The starting design is a nanobody that sits against a mostly helical surface of ribosome hibernation promoting factor from Myxococcia. All structures and outcomes here are computed predictions, not measurements.

Target: MQVVVTFRHMPKSGALKRYAEEKVAHAISKYFKGGEIEAHVVLWVERFWHIADFTITFKGMTAKVEERSEDMYSSIDLAMDKLERQLRRYKEKIRDHKSAPARDVAPMPTTE

Starting nanobody: QVQLQESGGGLVQAGGSLRLSCAASGRTSDIIRMGWYRQAPGKERELVATINPEGSTFYADSVRGRFTIARDNAKNTVYLQMNSLNPEDTAVYYCNALVYRRDSDSVENYWGQGTQVTVSS

Predicted structure:
């Protein structure tokens, strides 16, 4: 897994970088164990908003989440909650596709 | 090291209110954020509200306008005032603290044991 963290319009922070890296790695490892995974994280500030943007690429799939608050750690945590929901739905989609023996496939749940 | 002790959970009727407390002890000067998560049966744990030492707050959309997080700096205690409760708020509520570690320039999570909140209709 490769994670790149970029800081925009804010000072660089080793602690924030490590936090973002650990959180995204943990979230992905719950659903995927192998393969080439790339994560691009952009942490930036606009006025009082602290914005965390995550782009995850795995086997041609792209998951993107962005969240904001007045605290960057909270923005990262909220983005991870959203990312995990997306990853779970993707993993269920793959499992249902492989185990579906016929054309009568139930509609996949979609949220957000 | 930081220890977190939650209290204030219980059973309440829909439309009612509860106030959760979380007392932090130990090396509390290294805390950079406190907050609350919740986990309903069969669901994933989700962020509810946070507050940092500067007083900046965050609320999940599902609780905004109904819940208020506050900090008593003198007691190292964080409160979650929960108003207009509905059955969907039923969950185990966990106190959370983020602690900065100077030796590794990193942040660690600390968790309480959780307190049950049950909202009956």

Numbering is sequential along each chain, not by an antibody scheme. The binder's Ile32 (CDR1), Leu98 and Val107 (CDR3) gather around target Tyr73. Binder Arg33, Tyr37 and Thr50 supply polar contacts to target Ser74 and Asp77, while binder Asp105 pairs with target Arg18. Each mutant is made from the best design so far, the incumbent, and compared with it.

Briefly, what do Arg33 to Lys and Ser104 to Ala do to binding?

Result: They are predicted to impair it severely. Arg33 had hydrogen bonds to target Ser74 and the Tyr73 backbone, plus a salt bridge to Asp77; Ser104 in CDR3 only grazed target Arg18. The mutant cannot be placed reliably. Lysine keeps the charge but may not reproduce arginine's bonding geometry, though neither substitution is tested alone.

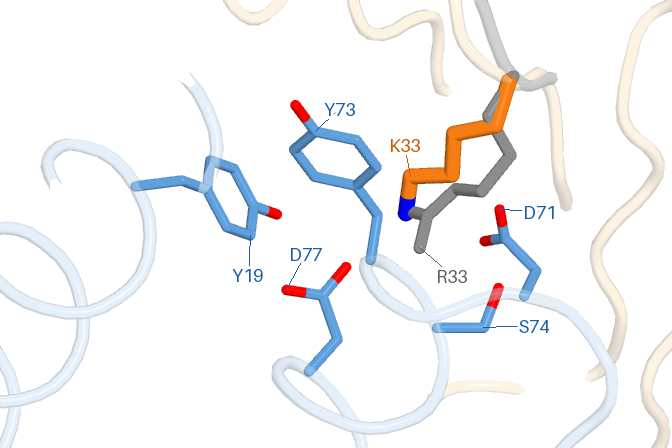
Arg33 to Lys, overlaid on the incumbent's pose, with the old side chain gray, the new orange, and target residues including Tyr73, Ser74 and Asp77 blue. The close-ups each come from a single predicted structure, whose polar contacts are dashed; the discussion ignores those that don't recur across predictions.

Are Thr50 to Val and Ser106 to Arg enhancing, neutral or detrimental?

Result: Detrimental to predicted affinity. In CDR2, valine lacks the hydroxyl that bonded to target Ser74. In CDR3, Arg106 gains a salt bridge with target Glu22 but lies against the similarly charged Arg18. Contacts made by binder Arg33, Leu47 and Leu98 also disappear.

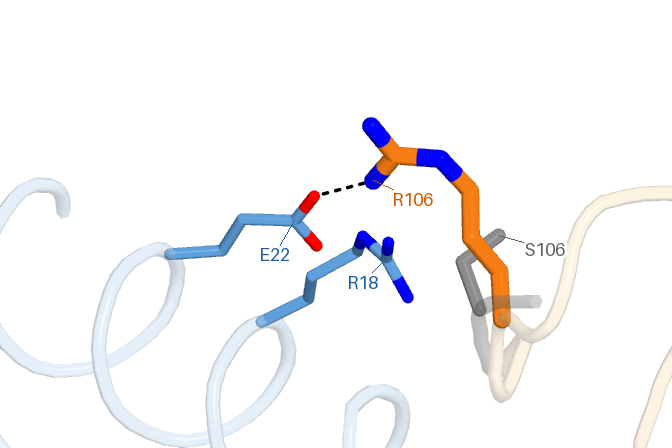
Ser106 to Arg beside target Arg18 and Glu22.

Consider Asn52 to Gln with Phe58 to Glu, both in CDR2. Worth it?

Result: Probably not; binding is predicted to fall sharply. Asn52 only brushed target Asp71, whereas Phe58 rested on Ser69 and Leu78. No dependable complex emerges, perhaps because a carboxylate suits that partly nonpolar patch poorly.

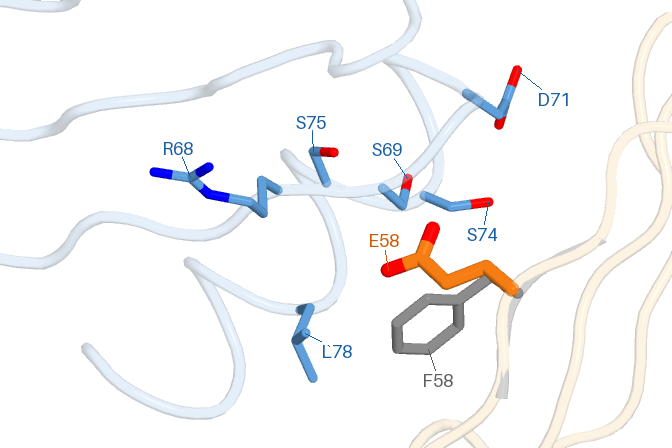
Phe58 to Glu, overlaid near target Ser69 and Leu78.

Can Arg33 to Leu with Asp105 to Glu be regarded as beneficial?

Result: No, the pair is predicted to be highly detrimental. The binding mode becomes uncertain. Leucine cannot replace the salt bridge to target Asp77, and the longer glutamate may fit target Arg18 less well. Either could be responsible.

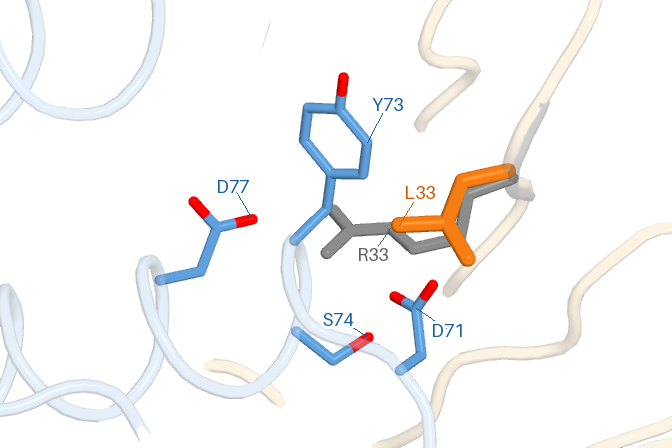
Arg33 to Leu, overlaid near target Tyr73, Ser74 and Asp77.

Does Asp105 to Thr alone make a better binder?

Result: No, a far worse one in the model. This CDR3 aspartate held target Arg18 through a salt bridge and a backbone hydrogen bond. Threonine removes the charge, which may explain why no convincing placement is found.

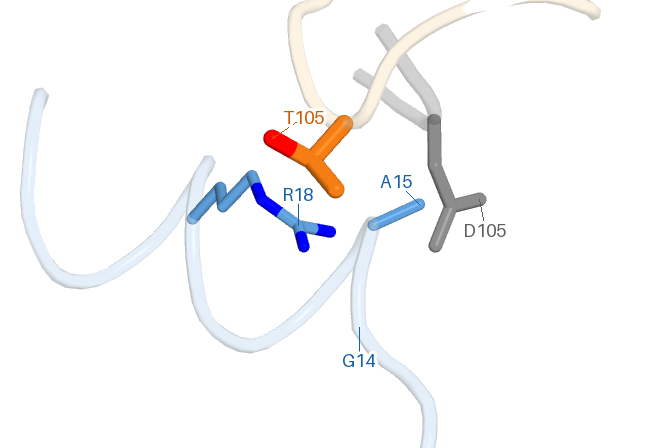
Asp105 to Thr, overlaid near target Gly14, Ala15 and Arg18.

In short, how do Asn52 to Lys and Ser104 to Phe affect binding?

Result: They are expected to impair it. Lys52 settles against target Asp71, while Phe104, like serine, hardly reaches Arg18. Framework Glu44 gains a salt bridge to target Lys30, but binder Arg33 loses its bond to the Tyr73 backbone, a possibly unfavorable trade.

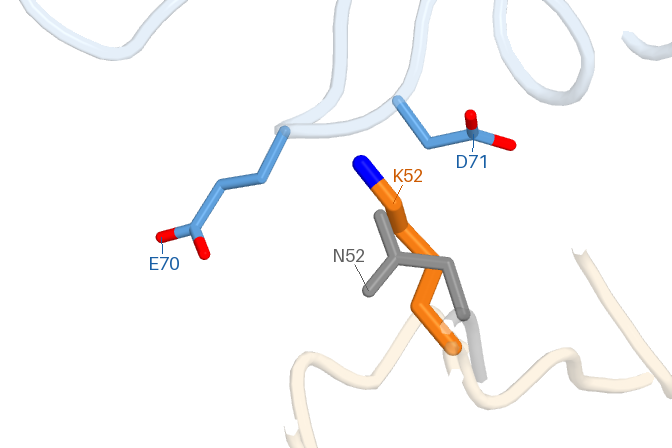
Asn52 to Lys beside target Glu70 and Asp71.

How would you classify Thr57 to Lys with Ser104 to Thr?

Result: Enhancing for predicted affinity, and this mutant becomes the incumbent. Thr57 in CDR2 skimmed target Glu70, and Lys57 has no lasting contact. Position 104 remains at the fringe of target Arg18. The contacts do not explain the gain.

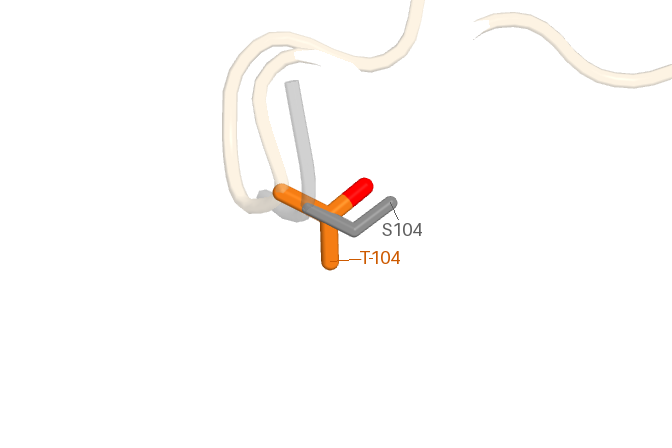
Ser104 to Thr, with no target residue near enough to draw.

Is Asp105 to Arg worth making?

Result: Probably not; a steep loss of binding is predicted. No reliable arrangement is found. A positive side chain replaces the negative partner of target Arg18, so attraction plausibly turns to repulsion.

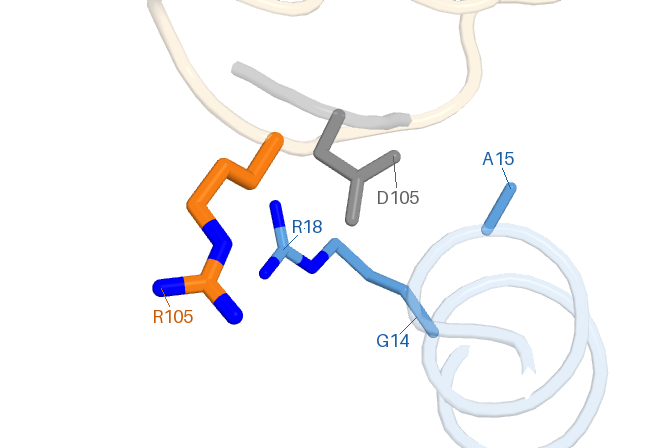
Asp105 to Arg beside target Gly14, Ala15 and Arg18.

Would Ile32 to Leu benefit engagement of the target?

Result: No, it is computed to be strongly detrimental. Both side chains lie against target Tyr73, so the contacts leave this unexplained. Isoleucine's branching near the backbone may help shape CDR1.

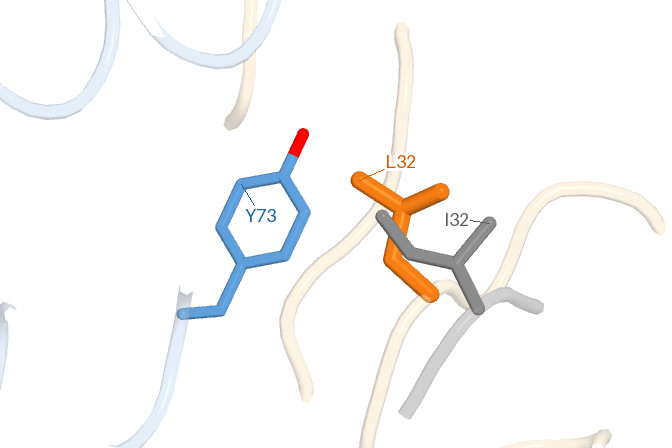
Ile32 to Leu beside target Tyr73.

Do Asp105 to Asn and Asn109 to Lys improve this binder?

Result: No, it is predicted to be much worse. Its position on the target is unresolved. Asparagine has aspartate's shape without the charge for target Arg18. Asn109 in CDR3 lightly touched target Tyr19 and Lys23, where another lysine could be repelled.

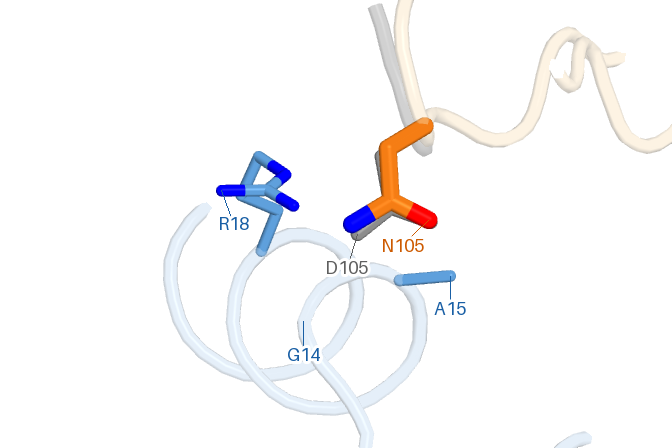
Asp105 to Asn, overlaid near target Gly14, Ala15 and Arg18.

Briefly, what about Thr104 to Ala with Val107 to Asp?

Result: Modelled binding is badly impaired. Thr104 was marginal at target Arg18, but Val107 nestled against Tyr19 and Tyr73. The mutant has no trustworthy fit, possibly because burying a charge against those rings is costly.

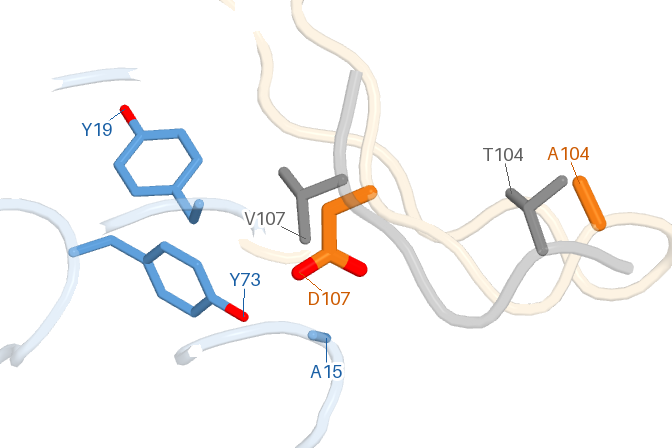
Val107 to Asp and Thr104 to Ala, overlaid near target Ala15, Tyr19 and Tyr73.

Is combining Ile32 to Leu with Asp105 to Thr enhancing, neutral or detrimental?

Result: Very detrimental, by prediction. The original residues met target Tyr73 and Arg18, respectively. Each substitution already fares poorly alone, and together they yield no credible complex.

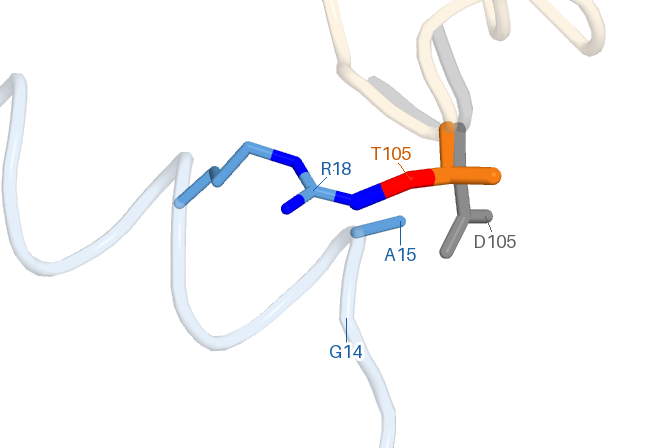
Asp105 to Thr beside target Gly14, Ala15 and Arg18.

Thinking about Asn109 to Gln: worth it?

Result: Probably, yes. A gain in binding is predicted, and Gln109 joins the incumbent. A glancing contact becomes a hydrogen bond to target Lys23, presumably because the extra methylene brings the amide within reach. The gain comes despite binder Glu44 losing its salt bridge to target Arg88.

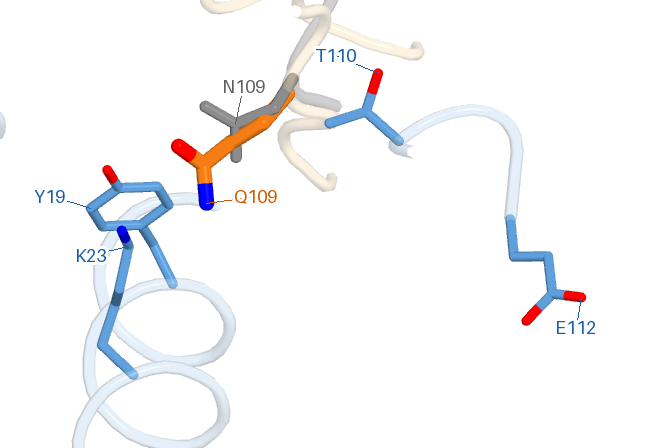
Asn109 to Gln beside target Tyr19 and Lys23.

Can Asn52 to Ser with Tyr110 to Leu be called beneficial?

Result: No, predicted binding suffers greatly. Ser52 loses the faint touch on target Asp71, and position 110 in CDR3 has no steady contact before or after. Binder Leu47 now leans on target Leu78, while Arg33 loses its bond to the target's Tyr73 backbone. These shifts do not clearly account for so large a drop.

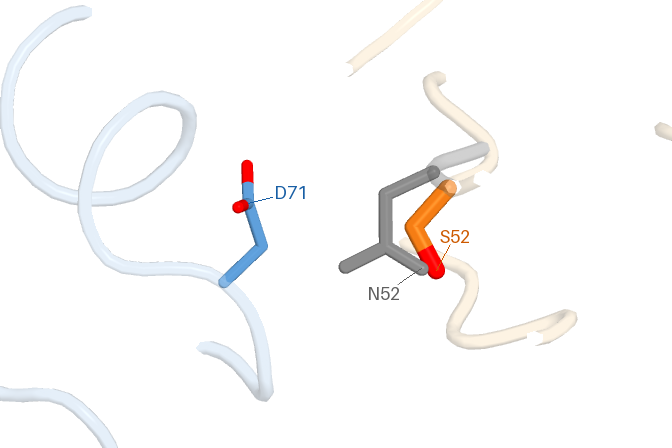
Asn52 to Ser beside target Asp71.

Do Ile32 to Phe and Leu98 to Phe make a better binder?

Result: No, a much poorer one is predicted. Both original residues pressed on target Tyr73, and Leu98 also on Tyr19. Larger rings may overcrowd this cluster, but the modelled complex is too uncertain to tell.

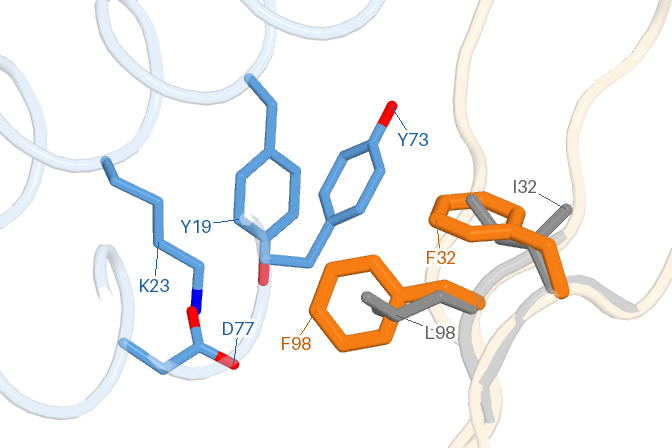
Leu98 to Phe and Ile32 to Phe, overlaid near target Tyr19 and Tyr73.

In brief, what do Ser56 to Gly and Tyr100 to Leu do to binding?

Result: They are predicted to improve it, and both are kept. Gly56 in CDR2 still only grazes target Glu70, and Leu100 in CDR3 touches Ala15 less than tyrosine did. However, binder Asn52 now rests on target Asp71 and hydrogen-bonds to it, and Lys57 bonds backbone to backbone with Glu70. Bonds from binder Arg33, Glu44 and Leu47 to target Tyr73, Lys30 and Asp81, respectively, are lost. Glycine's flexibility may let CDR2 settle closer, although neither substitution is isolated.

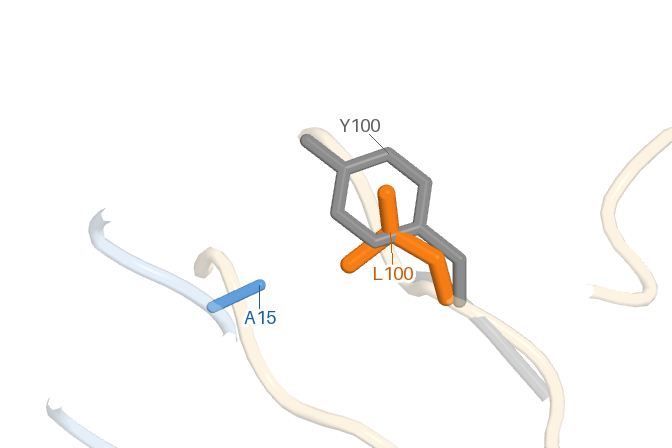
Tyr100 to Leu beside target Ala15.

The best design overall carries Ser56 to Gly, Thr57 to Lys, Tyr100 to Leu, Ser104 to Thr and Asn109 to Gln. It is predicted to bind far better than the start, with a confidently modelled interface.

Final nanobody: QVQLQESGGGLVQAGGSLRLSCAASGRTSDIIRMGWYRQAPGKERELVATINPEGGKFYADSVRGRFTIARDNAKNTVYLQMNSLNPEDTAVYYCNALVLRRDTDSVEQYWGQGTQVTVSS

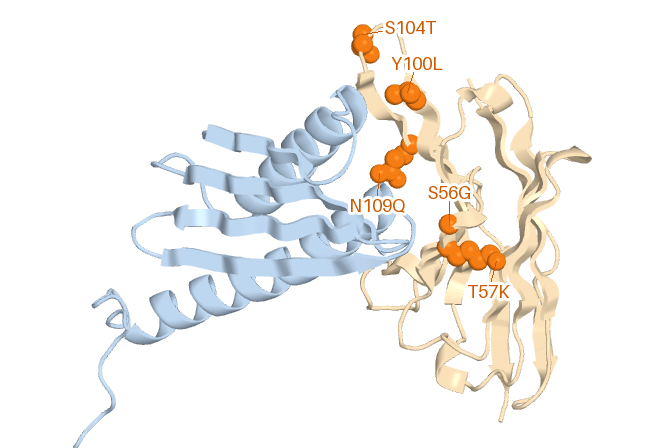
The final complex, with the target pale blue, the binder pale orange and the substituted side chains as orange spheres.

The predictions favor medium-sized aliphatic side chains around target Tyr73 and Tyr19: Leu98, Val107 and, at position 32, isoleucine rather than even leucine. They favor keeping Arg33, Tyr37 and Thr50 as polar partners for target Ser74 and Asp77, and aromatic Phe58 against target Leu78, although Tyr37 is never varied and the others change only in pairs. Aspartate is preferred at binder position 105. In the final model it lies against target Gly14, so the earlier Arg18 salt bridge may not be the whole reason.

At the edges, the predictions favor Gln109 reaching target Lys23, and a CDR2 that engages target Glu70 and Asp71 through the Lys57 backbone and Asn52. They disfavor replacing Ile32 or Asp105 and, on the weaker evidence of paired substitutions, replacing Arg33 or Asn52, putting acids at 58 or 107, or adding bulky rings around target Tyr73.